Q: What are the target and the starting design?

A: The target is an Lrp/AsnC family transcriptional regulator from a Candidatus Bathyarchaeota archaeon, possibly just one domain of it. The binder is a nanobody.

Q: Take these sequences, each numbered sequentially rather than by an antibody scheme.

Target: MLSYVLLKVKPGYDRKVLQELSELTQVKEAETVYGEYDLIVKVDIETLDDLDDFVFNTLRKIAGIEKTTTLLTSEILGEETDVTK

Starting nanobody: QVQLVESGGGLVQPGGSLRLSCAASGSIAEYYRRGWYRQAPGKQRELVAHIGSKGGTNYADSVKGRFTISRDNAKNTVYLQMNSLKPEDTAVYYCNEEAFDVNFETLTLRLIYESWGQGTQVTVSS

How does the nanobody sit?

A: All structures and effects here are inferred by computation, not measured. The nanobody covers a target helix (Asp14 to Glu23), a loop (Leu24 to Val27) and a strand (Lys28 to Thr32). Its CDR1 Arg33 hydrogen-bonds to the backbone of target Ser22, Leu24 and Val27, while CDR2 meets Glu23 and Thr25. CDR3 lies across helix and strand, with Glu98 and Arg110 forming salt bridges to target Lys28 and Glu31. This design is the first reference for comparison.

Q: What happens with arginine 33 to tyrosine, histidine 50 to arginine, asparagine 58 to tyrosine and phenylalanine 100 to glutamate?

A: The mutant is predicted to be severely damaging. No reliable binding arrangement emerges, so its contacts are unknown. Tyrosine probably cannot reproduce Arg33's several backbone hydrogen bonds, but the other replacements disturb the partners of target Thr25 and Lys28, so none can be singled out.

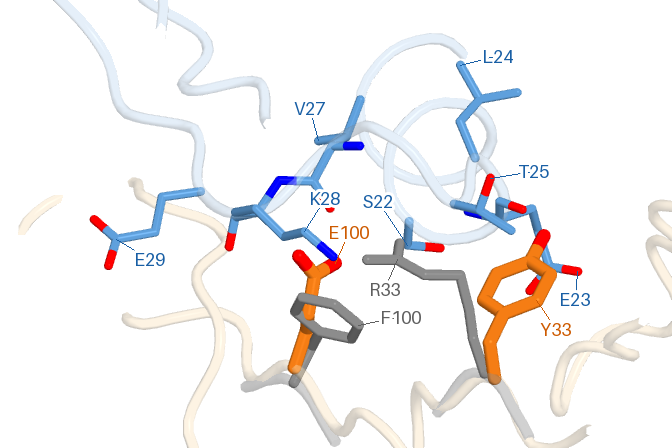
Arginine 33 to tyrosine and phenylalanine 100 to glutamate, overlaid on the reference pose near target Ser22 to Lys28, with old side chains gray, new ones orange and target residues blue. Only one of the repeated predictions is pictured each time, with dashes for its possible hydrogen bonds; the text counts only contacts that most of the models share.

Q: And glycine 52 to arginine, lysine 54 to leucine, threonine 108 to lysine and leucine 109 to arginine?

A: These are expected to hurt badly, again leaving no dependable placement. In the reference, binder Leu109 rests against target Leu21, Ser22, Glu29 and Ala30. Burying a charge there could be costly, as could crowding CDR2 beside target Glu23.

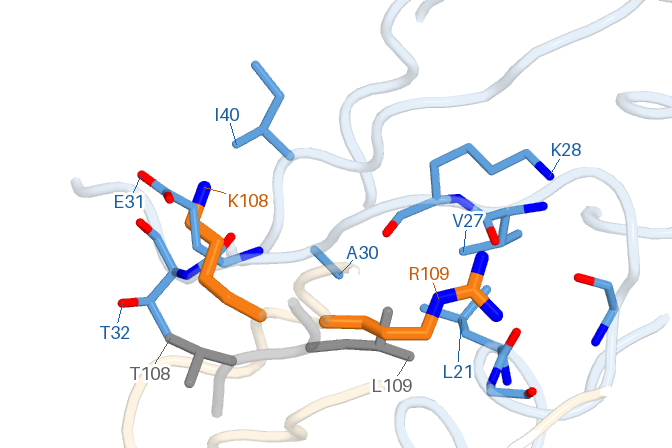
Leucine 109 to arginine and threonine 108 to lysine, overlaid on the reference pose near target Leu21, Ala30 and Glu31.

Q: What about histidine 50 to tyrosine, glutamate 98 to aspartate, asparagine 103 to leucine and phenylalanine 104 to tyrosine?

A: Together they are predicted to destabilize the complex greatly. Asp98 keeps the salt bridge, Tyr104 still covers target Arg15 and Leu18, Leu103 stays marginal, and Tyr50 adds a hydrogen bond to the target Glu23 backbone. Binder Leu107 and Thr108 lose their strand packing, though Thr106 gains a bond there. These contacts do not readily explain so large a loss.

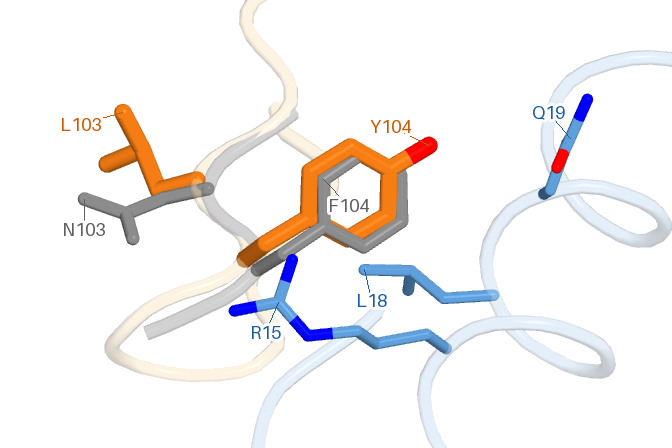
Phenylalanine 104 to tyrosine and asparagine 103 to leucine, with target Arg15, Leu18 and Gln19.

Q: How does arginine 33 to lysine fare alone?

A: It is predicted to be tolerated, with no clear gain. Lysine loses the bond to target Ser22 but keeps those to Leu24 and Val27, suggesting that either long, positive donor suits this backbone.

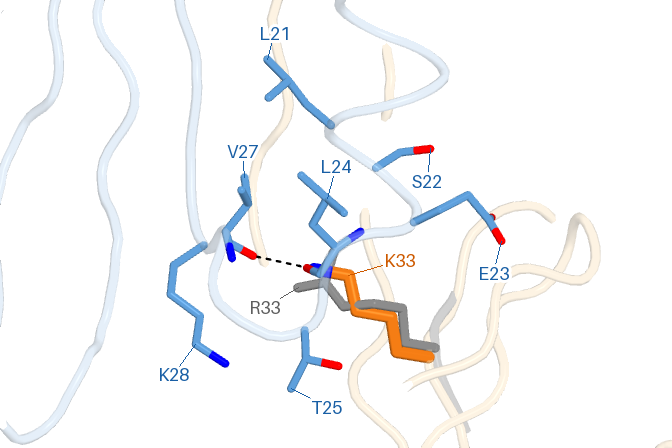
Arginine 33 to lysine, with target Ser22, Leu24 and Val27.

Q: And glutamate 98 to leucine, in CDR3?

A: That is expected to hurt. Leucine touches target Lys28 but cannot form the salt bridge, which probably accounts for the decline. Binder Lys54 also loses its backbone bond to target Glu23.

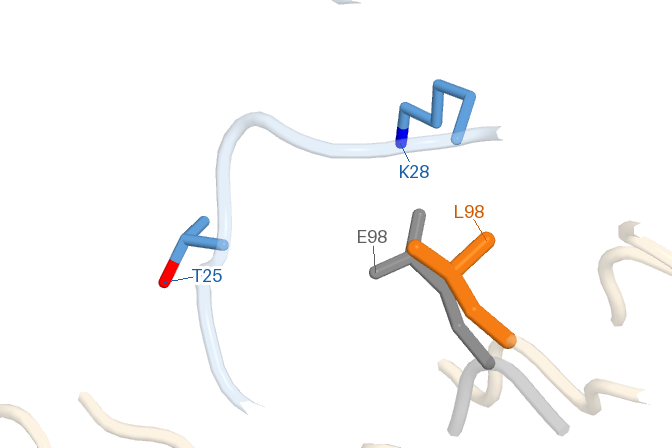
Glutamate 98 to leucine, with target Thr25 and Lys28.

Q: What does glycine 56 to alanine do in CDR2?

A: The predicted effect is neutral. The backbone bond to target Glu23 survives, and the new methyl group rests against that residue without evident benefit.

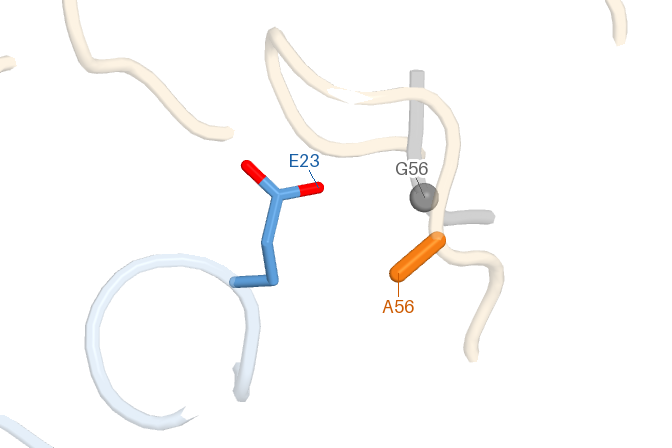
Glycine 56 to alanine, with target Glu23.

Q: And lysine 54 to aspartate, in the same loop?

A: This replacement is predicted to be highly damaging. It puts a negative charge beside target Glu23, and the backbone bonds from binder positions 54 and 56 both disappear. Repulsion plausibly loosens CDR2. Binder Leu109 also loses contact with target Leu21.

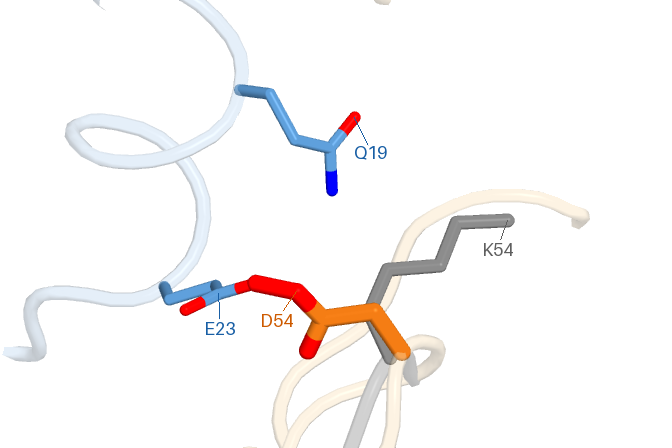
Lysine 54 to aspartate, with target Gln19 and Glu23.

Q: What about leucine 111 to tryptophan, in CDR3?

A: It is predicted to be tolerated and leaves the reference unchanged. Leucine only grazes target Lys28, and tryptophan only grazes Lys28 and Glu29, so the position seems peripheral.

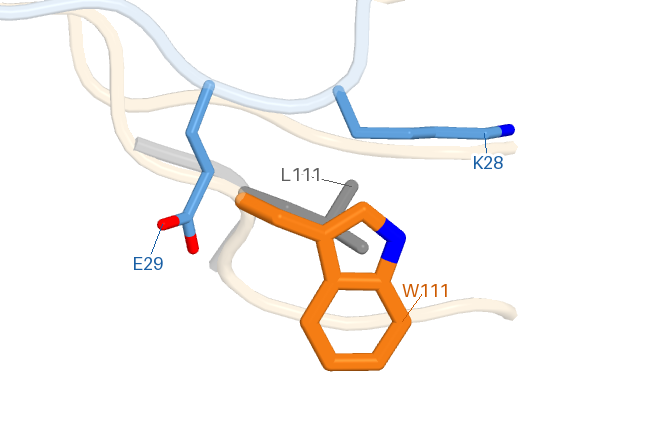
Leucine 111 to tryptophan, with target Lys28 and Glu29.

Q: Suppose CDR3 takes glutamate 98 to arginine, phenylalanine 104 to proline, leucine 109 to glycine and leucine 111 to glycine.

A: The mutant is predicted to destabilize the complex severely, and no trustworthy pose results. It reverses the charge facing target Lys28 and strips out side chains that cover the helix and strand. Proline and glycine may also alter the loop's shape.

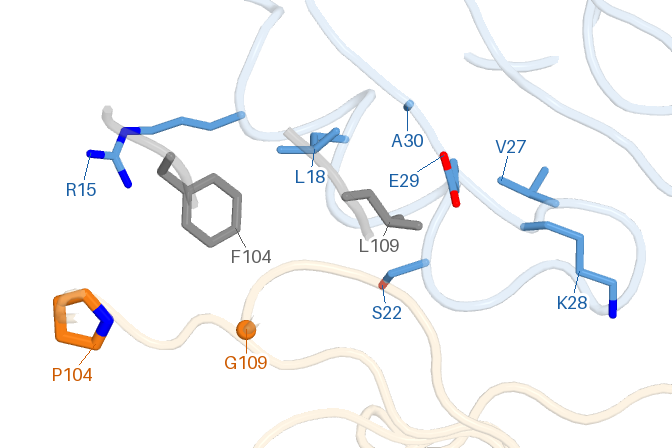
Leucine 109 to glycine and phenylalanine 104 to proline, overlaid on the reference pose near target Arg15, Leu18 and Ala30.

Q: What happens with glycine 56 to threonine?

A: It is predicted to be advantageous and becomes the reference. Thr56 keeps the backbone bond to target Glu23 and adds one through its hydroxyl. Binder Ser53 and Gly55 also gain bonds to Glu23, although His50 loses its packing against target Thr25. Since alanine makes no difference, the hydroxyl probably matters more than added bulk.

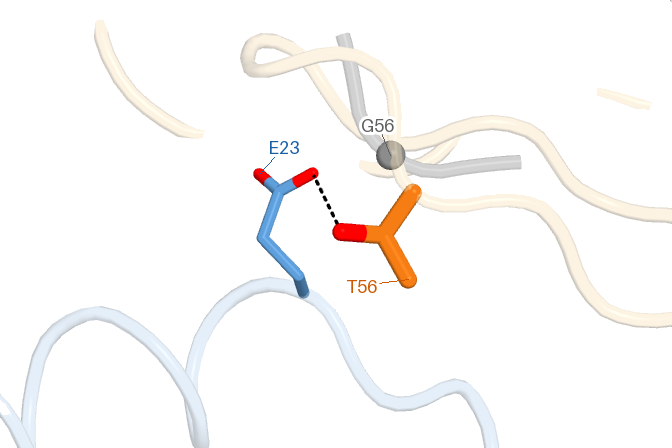
Glycine 56 to threonine, with target Glu23.

Q: From there, what about tyrosine 31 to arginine, glycine 55 to leucine, threonine 56 to isoleucine and asparagine 103 to arginine?

A: A large loss is predicted. Binder positions 53 to 56 all lose their hydrogen bonds to target Glu23, while Arg31 gains contact with target Ser22 and Arg103 stays marginal. Isoleucine's lack of a hydroxyl may contribute, but it is not the only change.

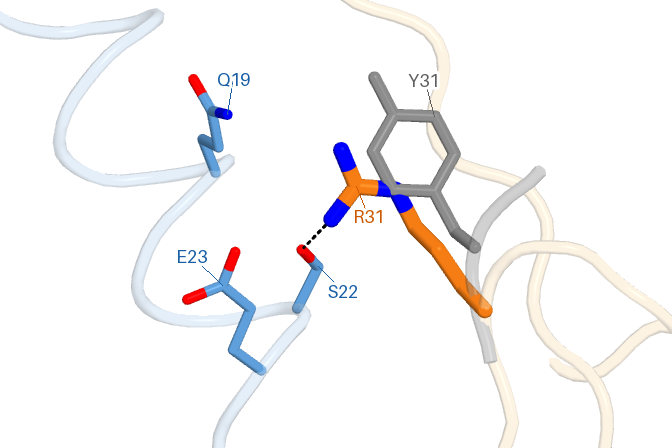
Tyrosine 31 to arginine, with target Gln19, Ser22 and Glu23.

Q: And valine 102 to asparagine, in CDR3?

A: This is expected to hurt considerably. Valine sits against target Leu18, whereas polar asparagine leaves it and merely brushes Ser22. Binder Gly55 and Thr56 also lose backbone bonds to target Glu23, so this hydrophobic contact may help seat the whole nanobody.

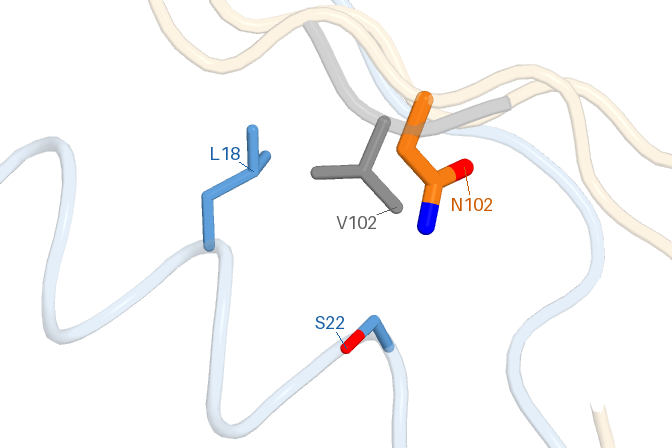
Valine 102 to asparagine, with target Leu18 and Ser22.

Q: How about asparagine 58 to aspartate, glutamate 98 to aspartate, valine 102 to threonine and leucine 107 to tyrosine?

A: The combination is predicted to be very damaging, with no credible pose. Threonine again brings polarity to the partner of target Leu18, but the contacts with target Thr25, Lys28, Asp14 and Thr32 are also at stake, so the cause is unresolved.

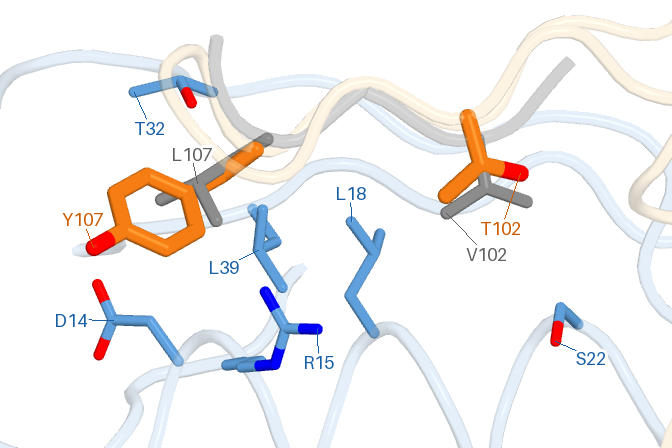
Leucine 107 to tyrosine and valine 102 to threonine, with target Asp14, Leu18 and Thr32.

Q: What does glycine 52 to alanine do in CDR2?

A: It is predicted to stabilize the complex, and joins Thr56 in the reference. Glycine scarcely reaches target Glu23, while alanine fits against it as binder Arg33 gives up that packing. The methyl group may fill a small gap or steady the loop.

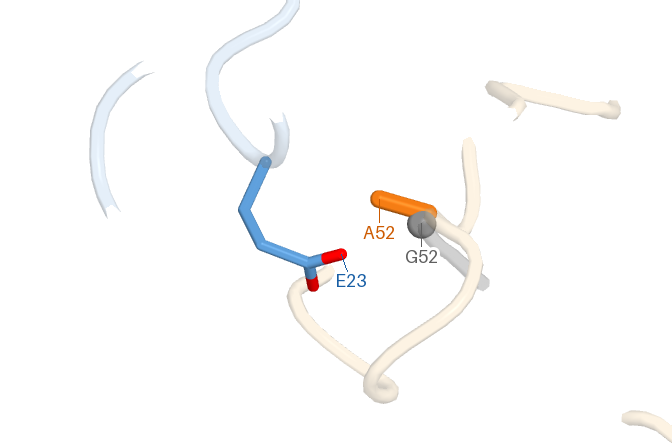
Glycine 52 to alanine, with target Glu23.

Q: And leucine 109 to isoleucine?

A: It is predicted to be tolerated, so the reference stands. Isoleucine trades contact with target Glu29 for Leu18 and keeps the backbone-to-backbone bond with Ala30. Either hydrophobic shape appears to fit.

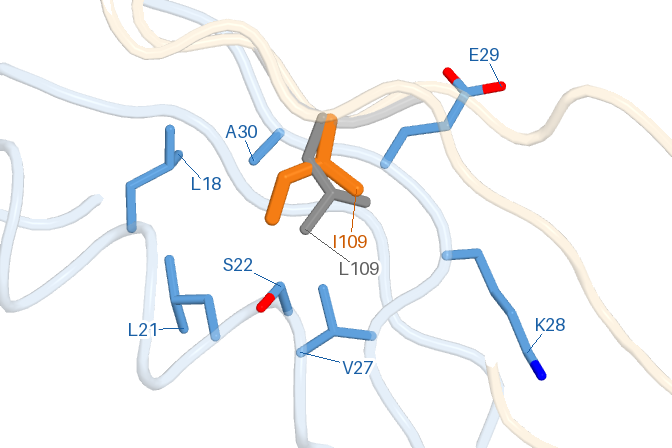
Leucine 109 to isoleucine, with target Leu18, Leu21, Glu29 and Ala30.

Q: What about glycine 55 to phenylalanine, asparagine 58 to tyrosine, phenylalanine 100 to tyrosine and leucine 109 to isoleucine?

A: This mutant is expected to help and becomes the reference. Tyr58 extends its contact from target Thr25 to Gln26, Phe55 keeps the backbone bond to Glu23, Tyr100 stays against Lys28, and Ile109 again reaches Leu18. Binder His50 gains a hydrogen bond to target Thr25, and Arg110 regains its salt bridge. Isoleucine alone is neutral, so the gain probably involves the other replacements, whose shares are unknown.

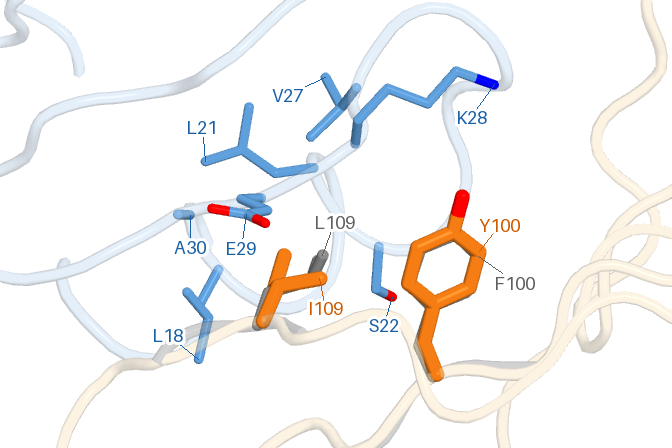
Leucine 109 to isoleucine and phenylalanine 100 to tyrosine, with target Leu18, Leu21, Lys28 and Ala30.

Q: Which design is best overall?

A: That mutant, carrying Ala52, Phe55, Thr56, Tyr58, Tyr100 and Ile109. It is predicted to be far better than the start, with a confidently modelled interface.

Its sequence: QVQLVESGGGLVQPGGSLRLSCAASGSIAEYYRRGWYRQAPGKQRELVAHIASKFTTYYADSVKGRFTISRDNAKNTVYLQMNSLKPEDTAVYYCNEEAYDVNFETLTIRLIYESWGQGTQVTVSS

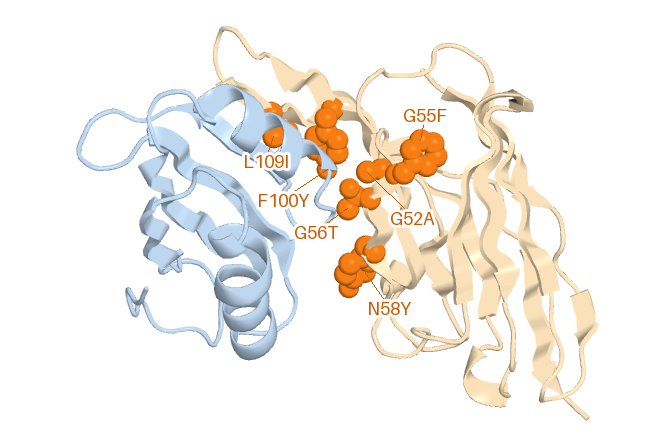
The final complex, with the target pale blue, the binder pale orange and side chains that differ from the start as orange spheres.

Q: What does this target want from a binder?

A: The predictions favor surrounding target Glu23 with hydrogen bonds from binder positions 53 to 56, with threonine at 56 and a small alanine at 52. They favor hydrophobic cover for target Leu18 and Leu21, supplied by binder Val102, Phe104 and leucine or isoleucine at 109, whose backbone pairs with target Ala30. Binder Glu98 suits target Lys28, and arginine or lysine at 33 suits the target loop's backbone. The best design also sets aromatics at 58 and 100 against that loop and Lys28, and Arg110 against target Glu31.

The predictions argue against a negative charge at binder position 54, a polar residue at 102 and losing the salt bridge at 98. Charge or glycine at 109 also looks risky, though both appear only alongside other replacements.